# Editing a nanobody against a HicB-like antitoxin

The starting design is a 120-residue nanobody modelled across strands, loops and a helix of its target, a HicB-like antitoxin domain-containing protein from Parcubacteria group bacterium GW2011_GWA2_46_9.

Target sequence: MKYRIILEQDEDGMFVAECPSLPGCVSQGKSRKEALKNIQDAIKGYLESLKKHNEPIPPSIEEEMVEVDANLKESN

Starting nanobody: QVQLVESGGGLVQPGGSLRLSCAASGFAFQYLAFSWVRQAPGEGFEWVSSIYSGGRTRDGDSAKGRFTTSRDDAKNTLYLQMSNLQPEDTGVYYCATGDLTANNLNGGSWGQGTQVTVSS

Modelled complex:
């Protein structure tokens, strides 16, 4: 199953990961890799809890990645 | 579905202290982040603090040095310990699911709020 993650770095340099399809499912880590691992663990526990309580499971997403060759000019 | 009920508000004198509670019911408490948000009369919502799974907190500018956010996963309860309260802290205090610090105050499930009034 696939869920969208929003990942941000906060003012302390901590990485904060949020799963929008699972209200309140937010994890953190000192690195990008750690935050992603922690949100995976949290999503798993969240979904198991929904199943145990007969709550609806939000659907998995299907997304495609498209690479583009774009010549974007920036001032420096 | 997580349901949230705030309590512990009331009337307090300037410089006083107050402890707010947020009782959560439903599922998944230990996997959730939570935020405290407040609204003064006639104003918009202001983020107060957030607490993540595992207990790390982030404080808004108004909370730093005066407010402490905590959680008790065994009791499914959030706390906001407020000290040195000033009239500017008057408002309705809400707990909500999620981390609302990123200018995303429209997310999460919210409780009904508890009134805090700081007046002599």
């Amino acid at each position: 199953m696939k869920y969208r993650i929003i990942l941000e770095q906060d003012e302390d340099g901590m990485f904060v990961a949020e799963c929008p399809s699972l209200p309140g499912c937010v994890s953190q880590g000192k690195s990008r890799k750690e935050a992603l691992k922690n949100i995976q663990d949290a999503i798993k526990g969240y979904l198991e809890s929904l199943k145990k309580h007969n709550e609806p499971i939000p659907p998995s997403i299907e997304e495609e990645m498209v690479e583009v060759d774009a010549n974007l000019k920036e001032s420096n | 579905q997580v349901q949230l009920v705030e309590s512990g508000g009331g009337l307090v004198q300037p410089g006083g202290s107050l402890r707010l509670s947020c009782a959560a019911s439903g599922f998944a408490f230990q996997y959730l982040a939570f935020s405290w948000v407040r609204q003064a009369p006639g104003e918009g919502f202001e983020w107060v603090s957030s607490i993540y799974s595992g207990g790390r907190t982030r404080d808004g500018d108004s909370a730093k040095g005066r407010f402490t956010t905590s959680r008790d996963d065994a009791k499914n309860t959030l706390y906001l310990q407020m000290s040195n309260l000033q009239p500017e802290d008057t408002g309705v205090y809400y707990c909500a699911t999620g981390d609302l610090t990123a200018n995303n105050l429209n997310g999460g499930s919210w409780g009904q709020g508890t009134q805090v009034t700081v007046s002599s």

All structures and binding effects here come from computation, not measurement. Numbering runs sequentially along each chain rather than following an antibody scheme.

In the binder's CDR1 loop, Phe27, Ala28, Tyr31 and Leu32 gather along the target helix bearing Tyr46, while Ala33 forms a backbone hydrogen bond with target Gly24. In CDR2, Tyr52 covers the target's strands, and Arg56 and Arg58 face an acidic stretch, target Asp10 to Asp12. From CDR3, Asp99 rests on target Val26. Every step edits the best design so far.

## Step 1: p.Arg56Ile/p.Gly98Leu

Q: Binder Arg56 pairs with target Asp10 and Asp12 and contacts Met14 and Gln28; Gly98 grazes target Gly24 and Val26. Do these edits leave affinity intact?

A: No, predicted affinity drops, and no reliable pose emerges. Lost salt bridges or crowding by leucine could be responsible.

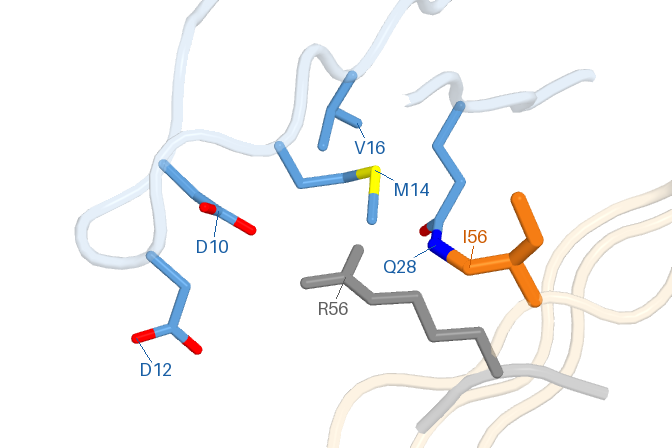
Binder edit p.Arg56Ile (old side chain gray, new orange) with target Asp10, Asp12, Met14 and Gln28 (blue). Only one of the repeated predictions is pictured each time, with dashes for its possible hydrogen bonds; the description keeps to bonds found in a majority of the models.

## Step 2: p.Arg58Thr/p.Thr101Gly

Q: Binder Arg58 forms salt bridges with target Asp10 and Glu11, while Thr101 has no lasting contact. Do these edits push affinity up or down?

A: Down, by prediction, and the binder's placement is uncertain. Threonine cannot supply the charge pairing, although a more flexible CDR3 may also contribute.

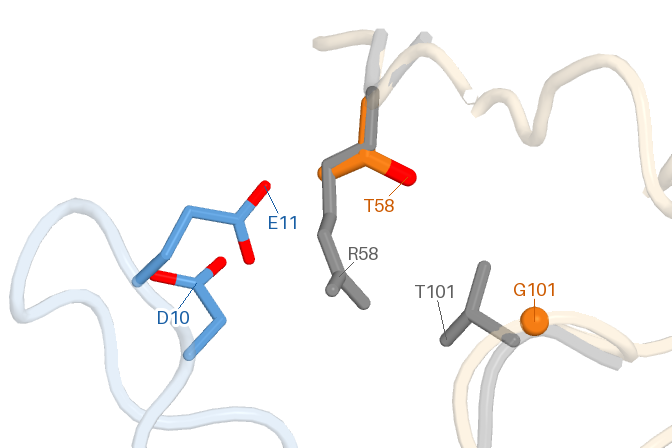
The p.Arg58Thr/p.Thr101Gly variant laid onto the earlier pose, with target Asp10 and Glu11.

## Step 3: p.Tyr52Gln/p.Ala102Pro

Q: Binder Tyr52 lies on target Val16, Val26 and Gln28; Ala102 brushes target Glu8. How do these edits alter recognition?

A: Predicted recognition worsens, with no dependable pose. Glutamine probably covers the valines less well than a ring, and proline may distort CDR3.

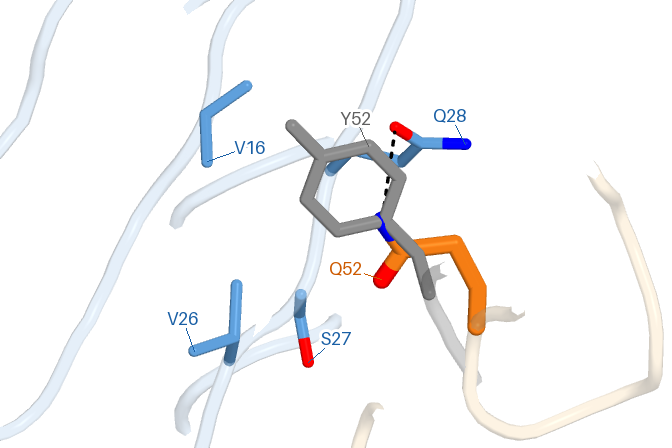
The p.Tyr52Gln edit with target Val16, Val26, Ser27 and Gln28.

## Step 4: p.Phe27Tyr/p.Ala28Thr

Q: Binder Phe27 touches target Tyr46, Leu50 and His53, and Ala28 meets target Tyr46. Are these edits likely to make the binder stickier?

A: Yes, it is predicted to be stickier, and both edits carry forward. Tyr27 keeps target His53 and makes a backbone hydrogen bond to Ser49. Thr28 spans target Tyr46 and Leu50, and binder Tyr31 now reaches Tyr46 too. A closer fit along the helix may explain the gain, though neither edit is isolated.

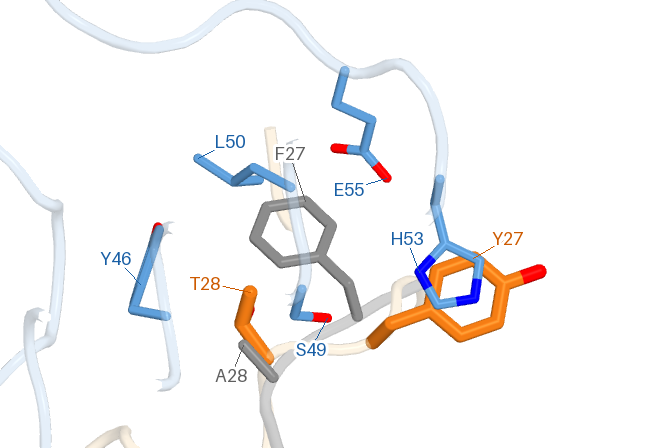
The p.Phe27Tyr/p.Ala28Thr edits with target Tyr46, Ser49, Leu50 and His53.

## Step 5: p.Tyr27Glu/p.Leu32Ala

Q: Binder Tyr27 engages target Ser49 and His53; Leu32 sits against target Gly24 and Tyr46. Can this variant out-bind the best design so far?

A: No, it is predicted to fall short, and its pose is unresolved. Both edits remove nonpolar surface that probably helps seat CDR1.

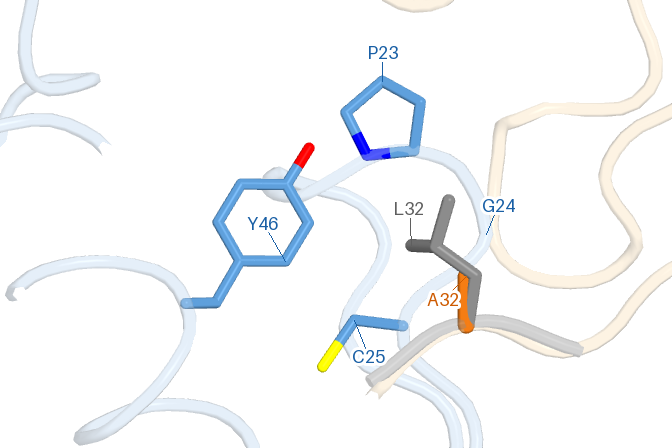
The p.Leu32Ala edit laid onto the earlier pose, with target Pro23, Gly24, Cys25 and Tyr46.

## Step 6: p.Leu32Arg/p.Tyr52Phe

Q: Binder Leu32 contacts target Gly24 and Tyr46, and Tyr52 covers target Val26 and Gln28. Does affinity survive these edits intact?

A: No, computed affinity drops. In a changed pose, Phe52 covers target Val16, Val26 and Gln28, while Arg32 merely skims target Gln28. Since the ring still packs, the charge replacing leucine seems the likelier cause.

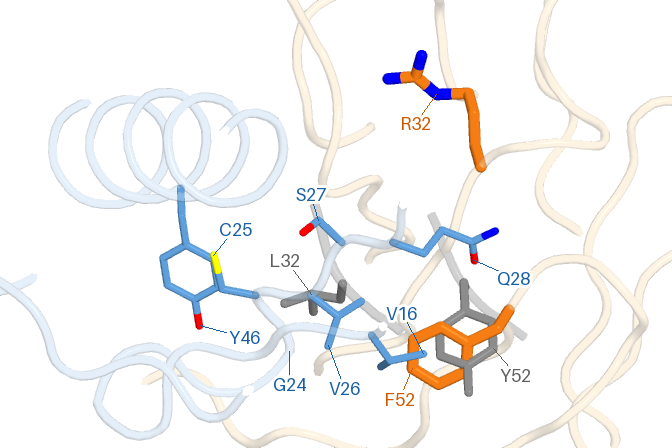
The p.Leu32Arg/p.Tyr52Phe edits with target Val16, Gly24, Val26, Gln28 and Tyr46.

## Step 7: p.Thr28Ala/p.Tyr52Arg

Q: Binder Thr28 leans on target Tyr46 and Leu50, and Tyr52 on target Val26 and Gln28. Which way do you think these edits move affinity?

A: Far down, by prediction, with no trustworthy placement. Alanine served at position 28 in the starting design, so suspicion falls mainly on arginine's charge over a nonpolar patch.

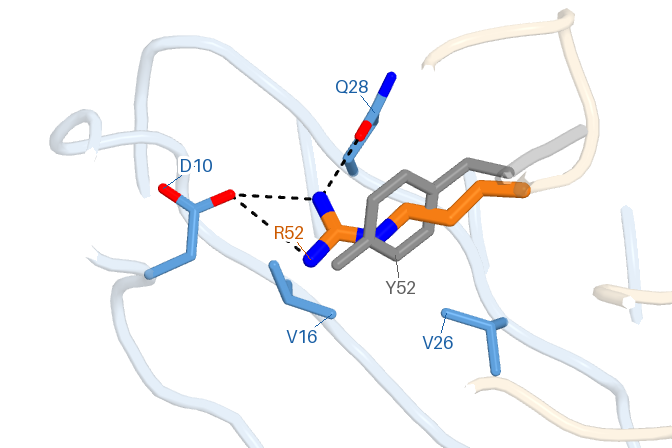
The p.Tyr52Arg edit with target Asp10, Val16, Val26 and Gln28.

## Step 8: p.Thr28Ser/p.Leu32Gly

Q: Binder Thr28 and Leu32 share target Tyr46 and touch target Leu50 and Gly24, respectively. How does recognition respond to these edits?

A: Modelled recognition worsens sharply, and no clear pose forms. Removing threonine's methyl and leucine's whole side chain probably strips the packing around target Tyr46.

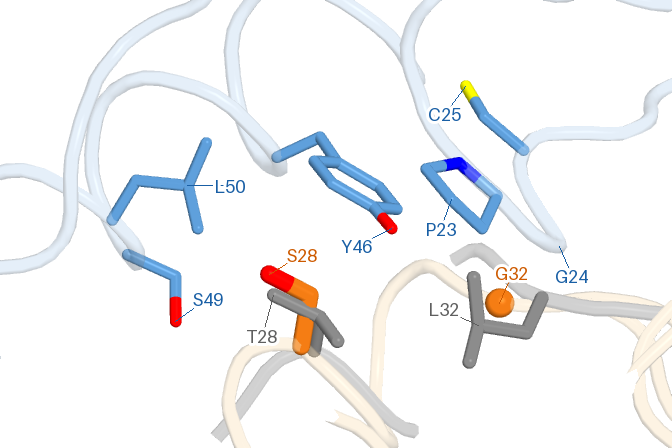
The p.Thr28Ser/p.Leu32Gly edits with target Gly24, Tyr46 and Leu50.

## Step 9: p.Leu32His/p.Asp99Arg

Q: Binder Leu32 rests on target Gly24 and Tyr46; Asp99 only grazes target Val16 and Val26. Is this variant likely to be stickier?

A: No, it is expected to be less sticky. The binder shifts: Arg99 hydrogen-bonds to target Asn38 and pairs with Asp41, while His32 scarcely reaches target Gln28. The new polar contacts apparently do not repay the lost leucine packing.

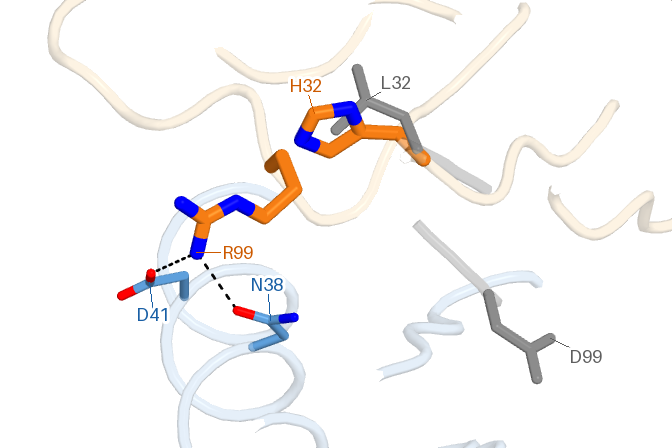
The p.Leu32His/p.Asp99Arg edits with target Asn38 and Asp41, the old binder laid onto the new pose.

## Step 10: p.Tyr27Ala/p.Arg56Phe

Q: Binder Tyr27 meets target Ser49 and His53; Arg56 reaches target Asp10, Asp12, Met14 and Gln28. Can this variant out-bind the best design so far?

A: No, predicted binding falls far short, without a convincing pose. Alanine probably gives up the ring's contact with the helix, while phenylalanine offers the nearby polar side chains no partner.

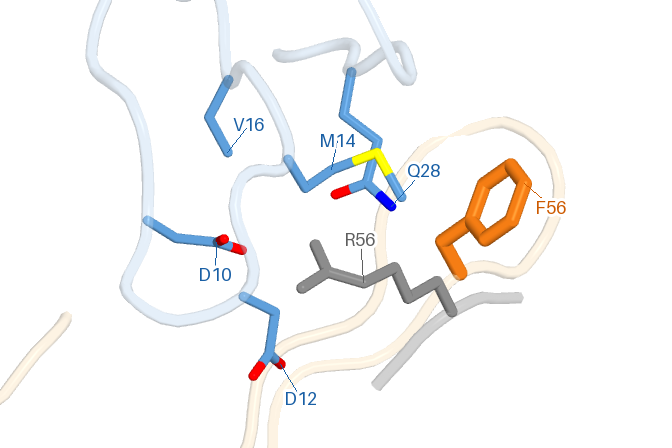
The p.Arg56Phe edit with target Asp10, Asp12, Met14 and Gln28.

## Step 11: p.Tyr27Phe/p.Arg56Thr

Q: Binder Tyr27 again starts at target Ser49 and His53, while Arg56 pairs with target Asp10 and Asp12 and hydrogen-bonds to Gln28. Do these edits leave affinity unchanged?

A: No, predicted affinity actually increases, and both are kept. Phe27 retains the backbone bond and touches target Ser49, Leu50, His53 and Glu55. Thr56 still hydrogen-bonds to target Gln28, and binder Tyr52 gains target Ser27. The credit cannot be divided, but the salt bridges at position 56 appear dispensable.

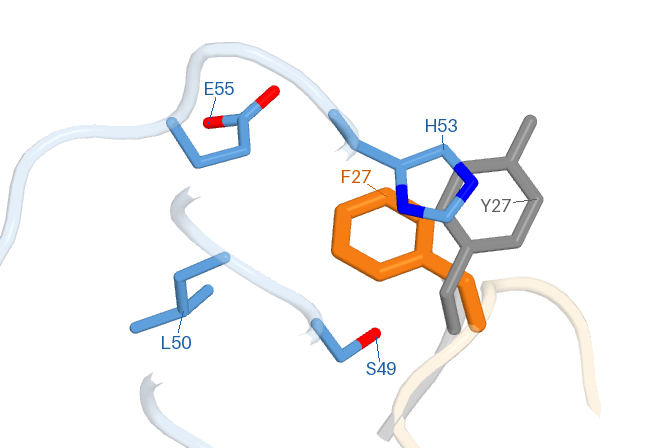
The p.Tyr27Phe edit with target Ser49, Leu50, His53 and Glu55.

## Step 12: p.Thr28Ala/p.Tyr52Arg

Q: Binder Thr28 now touches target Tyr46, and Tyr52 spans target Val16, Val26, Ser27 and Gln28. In this background, do these edits push affinity up or down?

A: Steeply down in the prediction, again with no settled pose. As in step 7, arginine seems a poor substitute for a ring over the valines, though the alanine edit may share the blame.

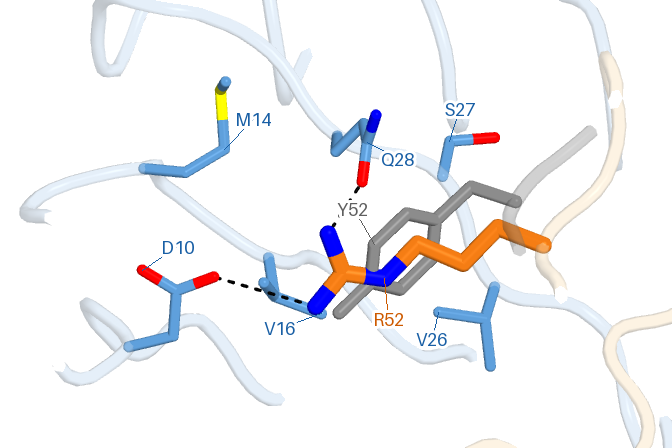
The p.Tyr52Arg edit with target Val16, Val26, Ser27 and Gln28.

## Step 13: p.Tyr31Arg/p.Ser53Tyr

Q: Binder Tyr31 lies over target Gly45 and Tyr46; Ser53 lightly brushes target Val26, Ser27 and Ala42. How do these edits alter recognition?

A: Predicted recognition becomes much worse, and the pose is too uncertain to show why. Glycine leaves a flat spot on the target helix that may suit a ring better than arginine, but this step cannot separate the edits.

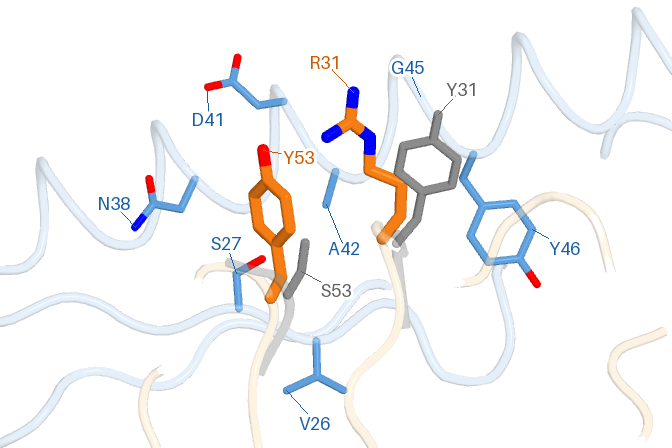
The p.Tyr31Arg/p.Ser53Tyr edits with target Val26, Ala42, Gly45 and Tyr46.

## Step 14: p.Tyr52Met/p.Asp99Arg

Q: Binder Tyr52 covers target Val16 and Val26 through Gln28; Asp99 also touches target Val26. Are these edits likely to make the binder stickier?

A: No, it is modelled as less sticky. Arg99 pairs with target Asp10 and contacts both valines, but Met52 misses target Val16. Despite some gains elsewhere, Phe27 loses packing against target Ser49 and Leu50, and Thr56 loses its bond to target Gln28. These losses may outweigh the added charge pairing.

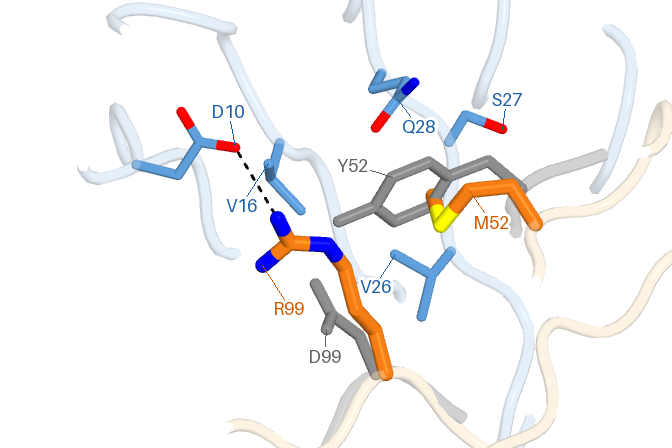
The p.Tyr52Met/p.Asp99Arg edits with target Asp10, Val16, Val26 and Gln28.

## Step 15: p.Thr28Ser/p.Arg58Asn

Q: Binder Thr28 contacts target Tyr46; Arg58 lies against target Asp10 and pairs with Glu11. Can this variant out-bind the best design so far?

A: No, computed binding falls far short, and no firm pose emerges. Losing the charge at position 58, as in step 2, is a plausible cause, as is losing threonine's methyl.

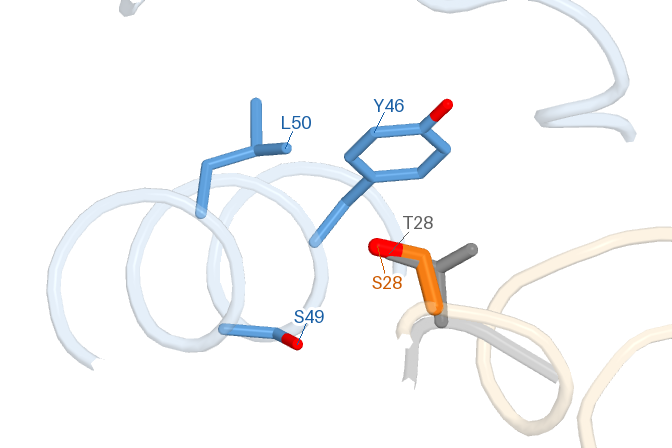
The p.Thr28Ser edit with target Tyr46, Ser49 and Leu50.

## Step 16: p.Ala33Tyr/p.Gly98Met

Q: Binder Ala33 bonds backbone to backbone with target Gly24 and touches Val26; Gly98 just reaches target Gly24. Do these edits leave affinity intact?

A: No, predicted affinity drops greatly. The binder sits differently, with Tyr33 on target Val26, Ser27 and Gln28, and Met98 on target Ala42 and Tyr46. The original arrangement probably lacks room for the added bulk.

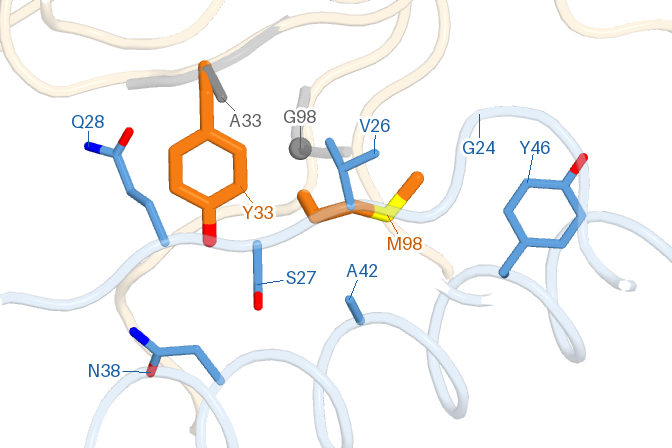
The p.Ala33Tyr/p.Gly98Met edits with target Gly24, Val26, Ala42 and Tyr46, the old binder laid onto the new pose.

## Step 17: p.Ser53Tyr/p.Arg58Lys

Q: Binder Ser53 skims target Val26, Ser27 and Ala42, while Arg58 engages target Asp10 and Glu11. Would you expect affinity to go up or down?

A: Far up, by prediction, and both edits carry forward. Tyr53 forms a hydrogen bond between its backbone and that of target Val26, and lies against target Asp41 and Ala42. Lys58 pairs with both target Asp10 and Glu11. Filling an underused site while keeping the positive charge plausibly helps, though neither edit is tested alone. In hindsight, p.Tyr31Arg looks the likelier problem in step 13.

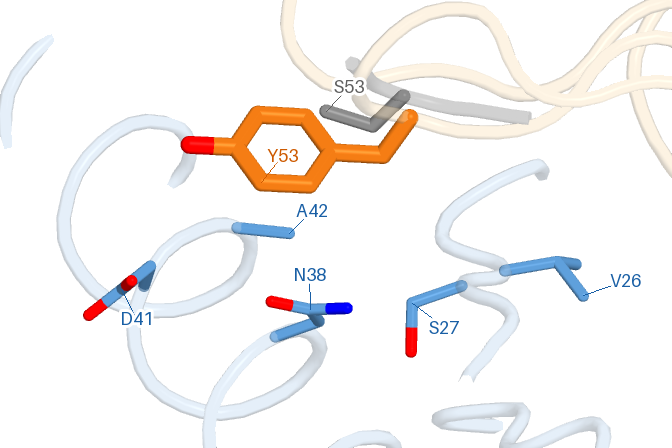
The p.Ser53Tyr edit with target Val26, Asp41 and Ala42.

## Step 18: p.Ala33Trp/p.Tyr53Leu

Q: Binder Ala33 and Tyr53 bond to the target backbone at Gly24 and Val26, respectively, and Tyr53 also covers target Asp41 and Ala42. How do these edits alter recognition?

A: Predicted recognition worsens greatly, leaving no credible pose. Tryptophan may force the backbones apart, and leucine may fill the tyrosine's site less well.

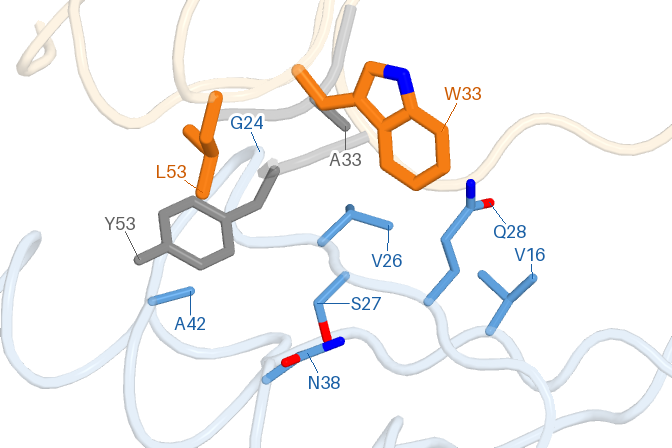
The p.Ala33Trp/p.Tyr53Leu edits with target Gly24, Val26 and Ala42.

## The resulting design

The best design overall comes from step 17 and differs from the start by p.Ala28Thr/p.Ser53Tyr/p.Arg56Thr/p.Arg58Lys. It is predicted to bind far better than the starting design, with moderate confidence in the modelled interface.

Final nanobody: QVQLVESGGGLVQPGGSLRLSCAASGFTFQYLAFSWVRQAPGEGFEWVSSIYYGGTTKDGDSAKGRFTTSRDDAKNTLYLQMSNLQPEDTGVYYCATGDLTANNLNGGSWGQGTQVTVSS

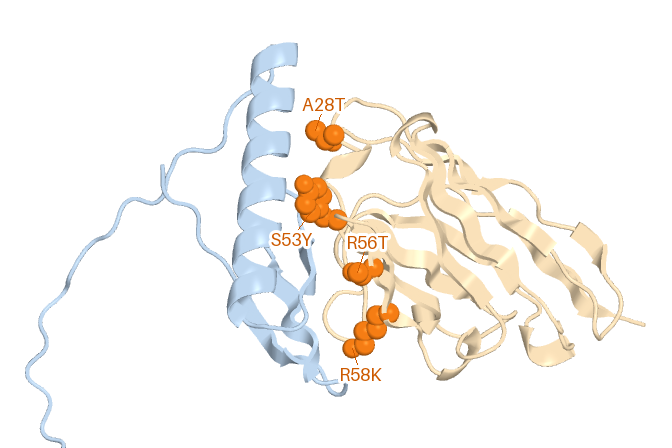
The whole final complex, with the target pale blue, the binder pale orange and side chains that differ from the start as orange spheres.

## What this target wants from a binder

Because the edits come in pairs, preferences at single positions are inferences. Along the target helix, the predictions favor rings at binder positions 27 and 31, with Thr28 and Leu32 against target Tyr46. Over the strands, they favor a ring at binder position 52 covering target Val16 and Val26, and tyrosine at 53 reaching target Asp41 and Ala42. Small residues at binder positions 33 and 98 seem to let the backbones come close enough to hydrogen-bond.

At the polar edge, the predictions favor a positive side chain at binder position 58 for target Asp10 and Glu11, and a hydrogen-bonding one at 56, such as threonine, for target Gln28.

They disfavor variants that shrink or charge the packing residues of CDR1, remove the ring at 52, neutralize 58, make 56 nonpolar or add bulk at 33 and 98. A new salt bridge from binder position 99 does not appear to compensate for lost packing.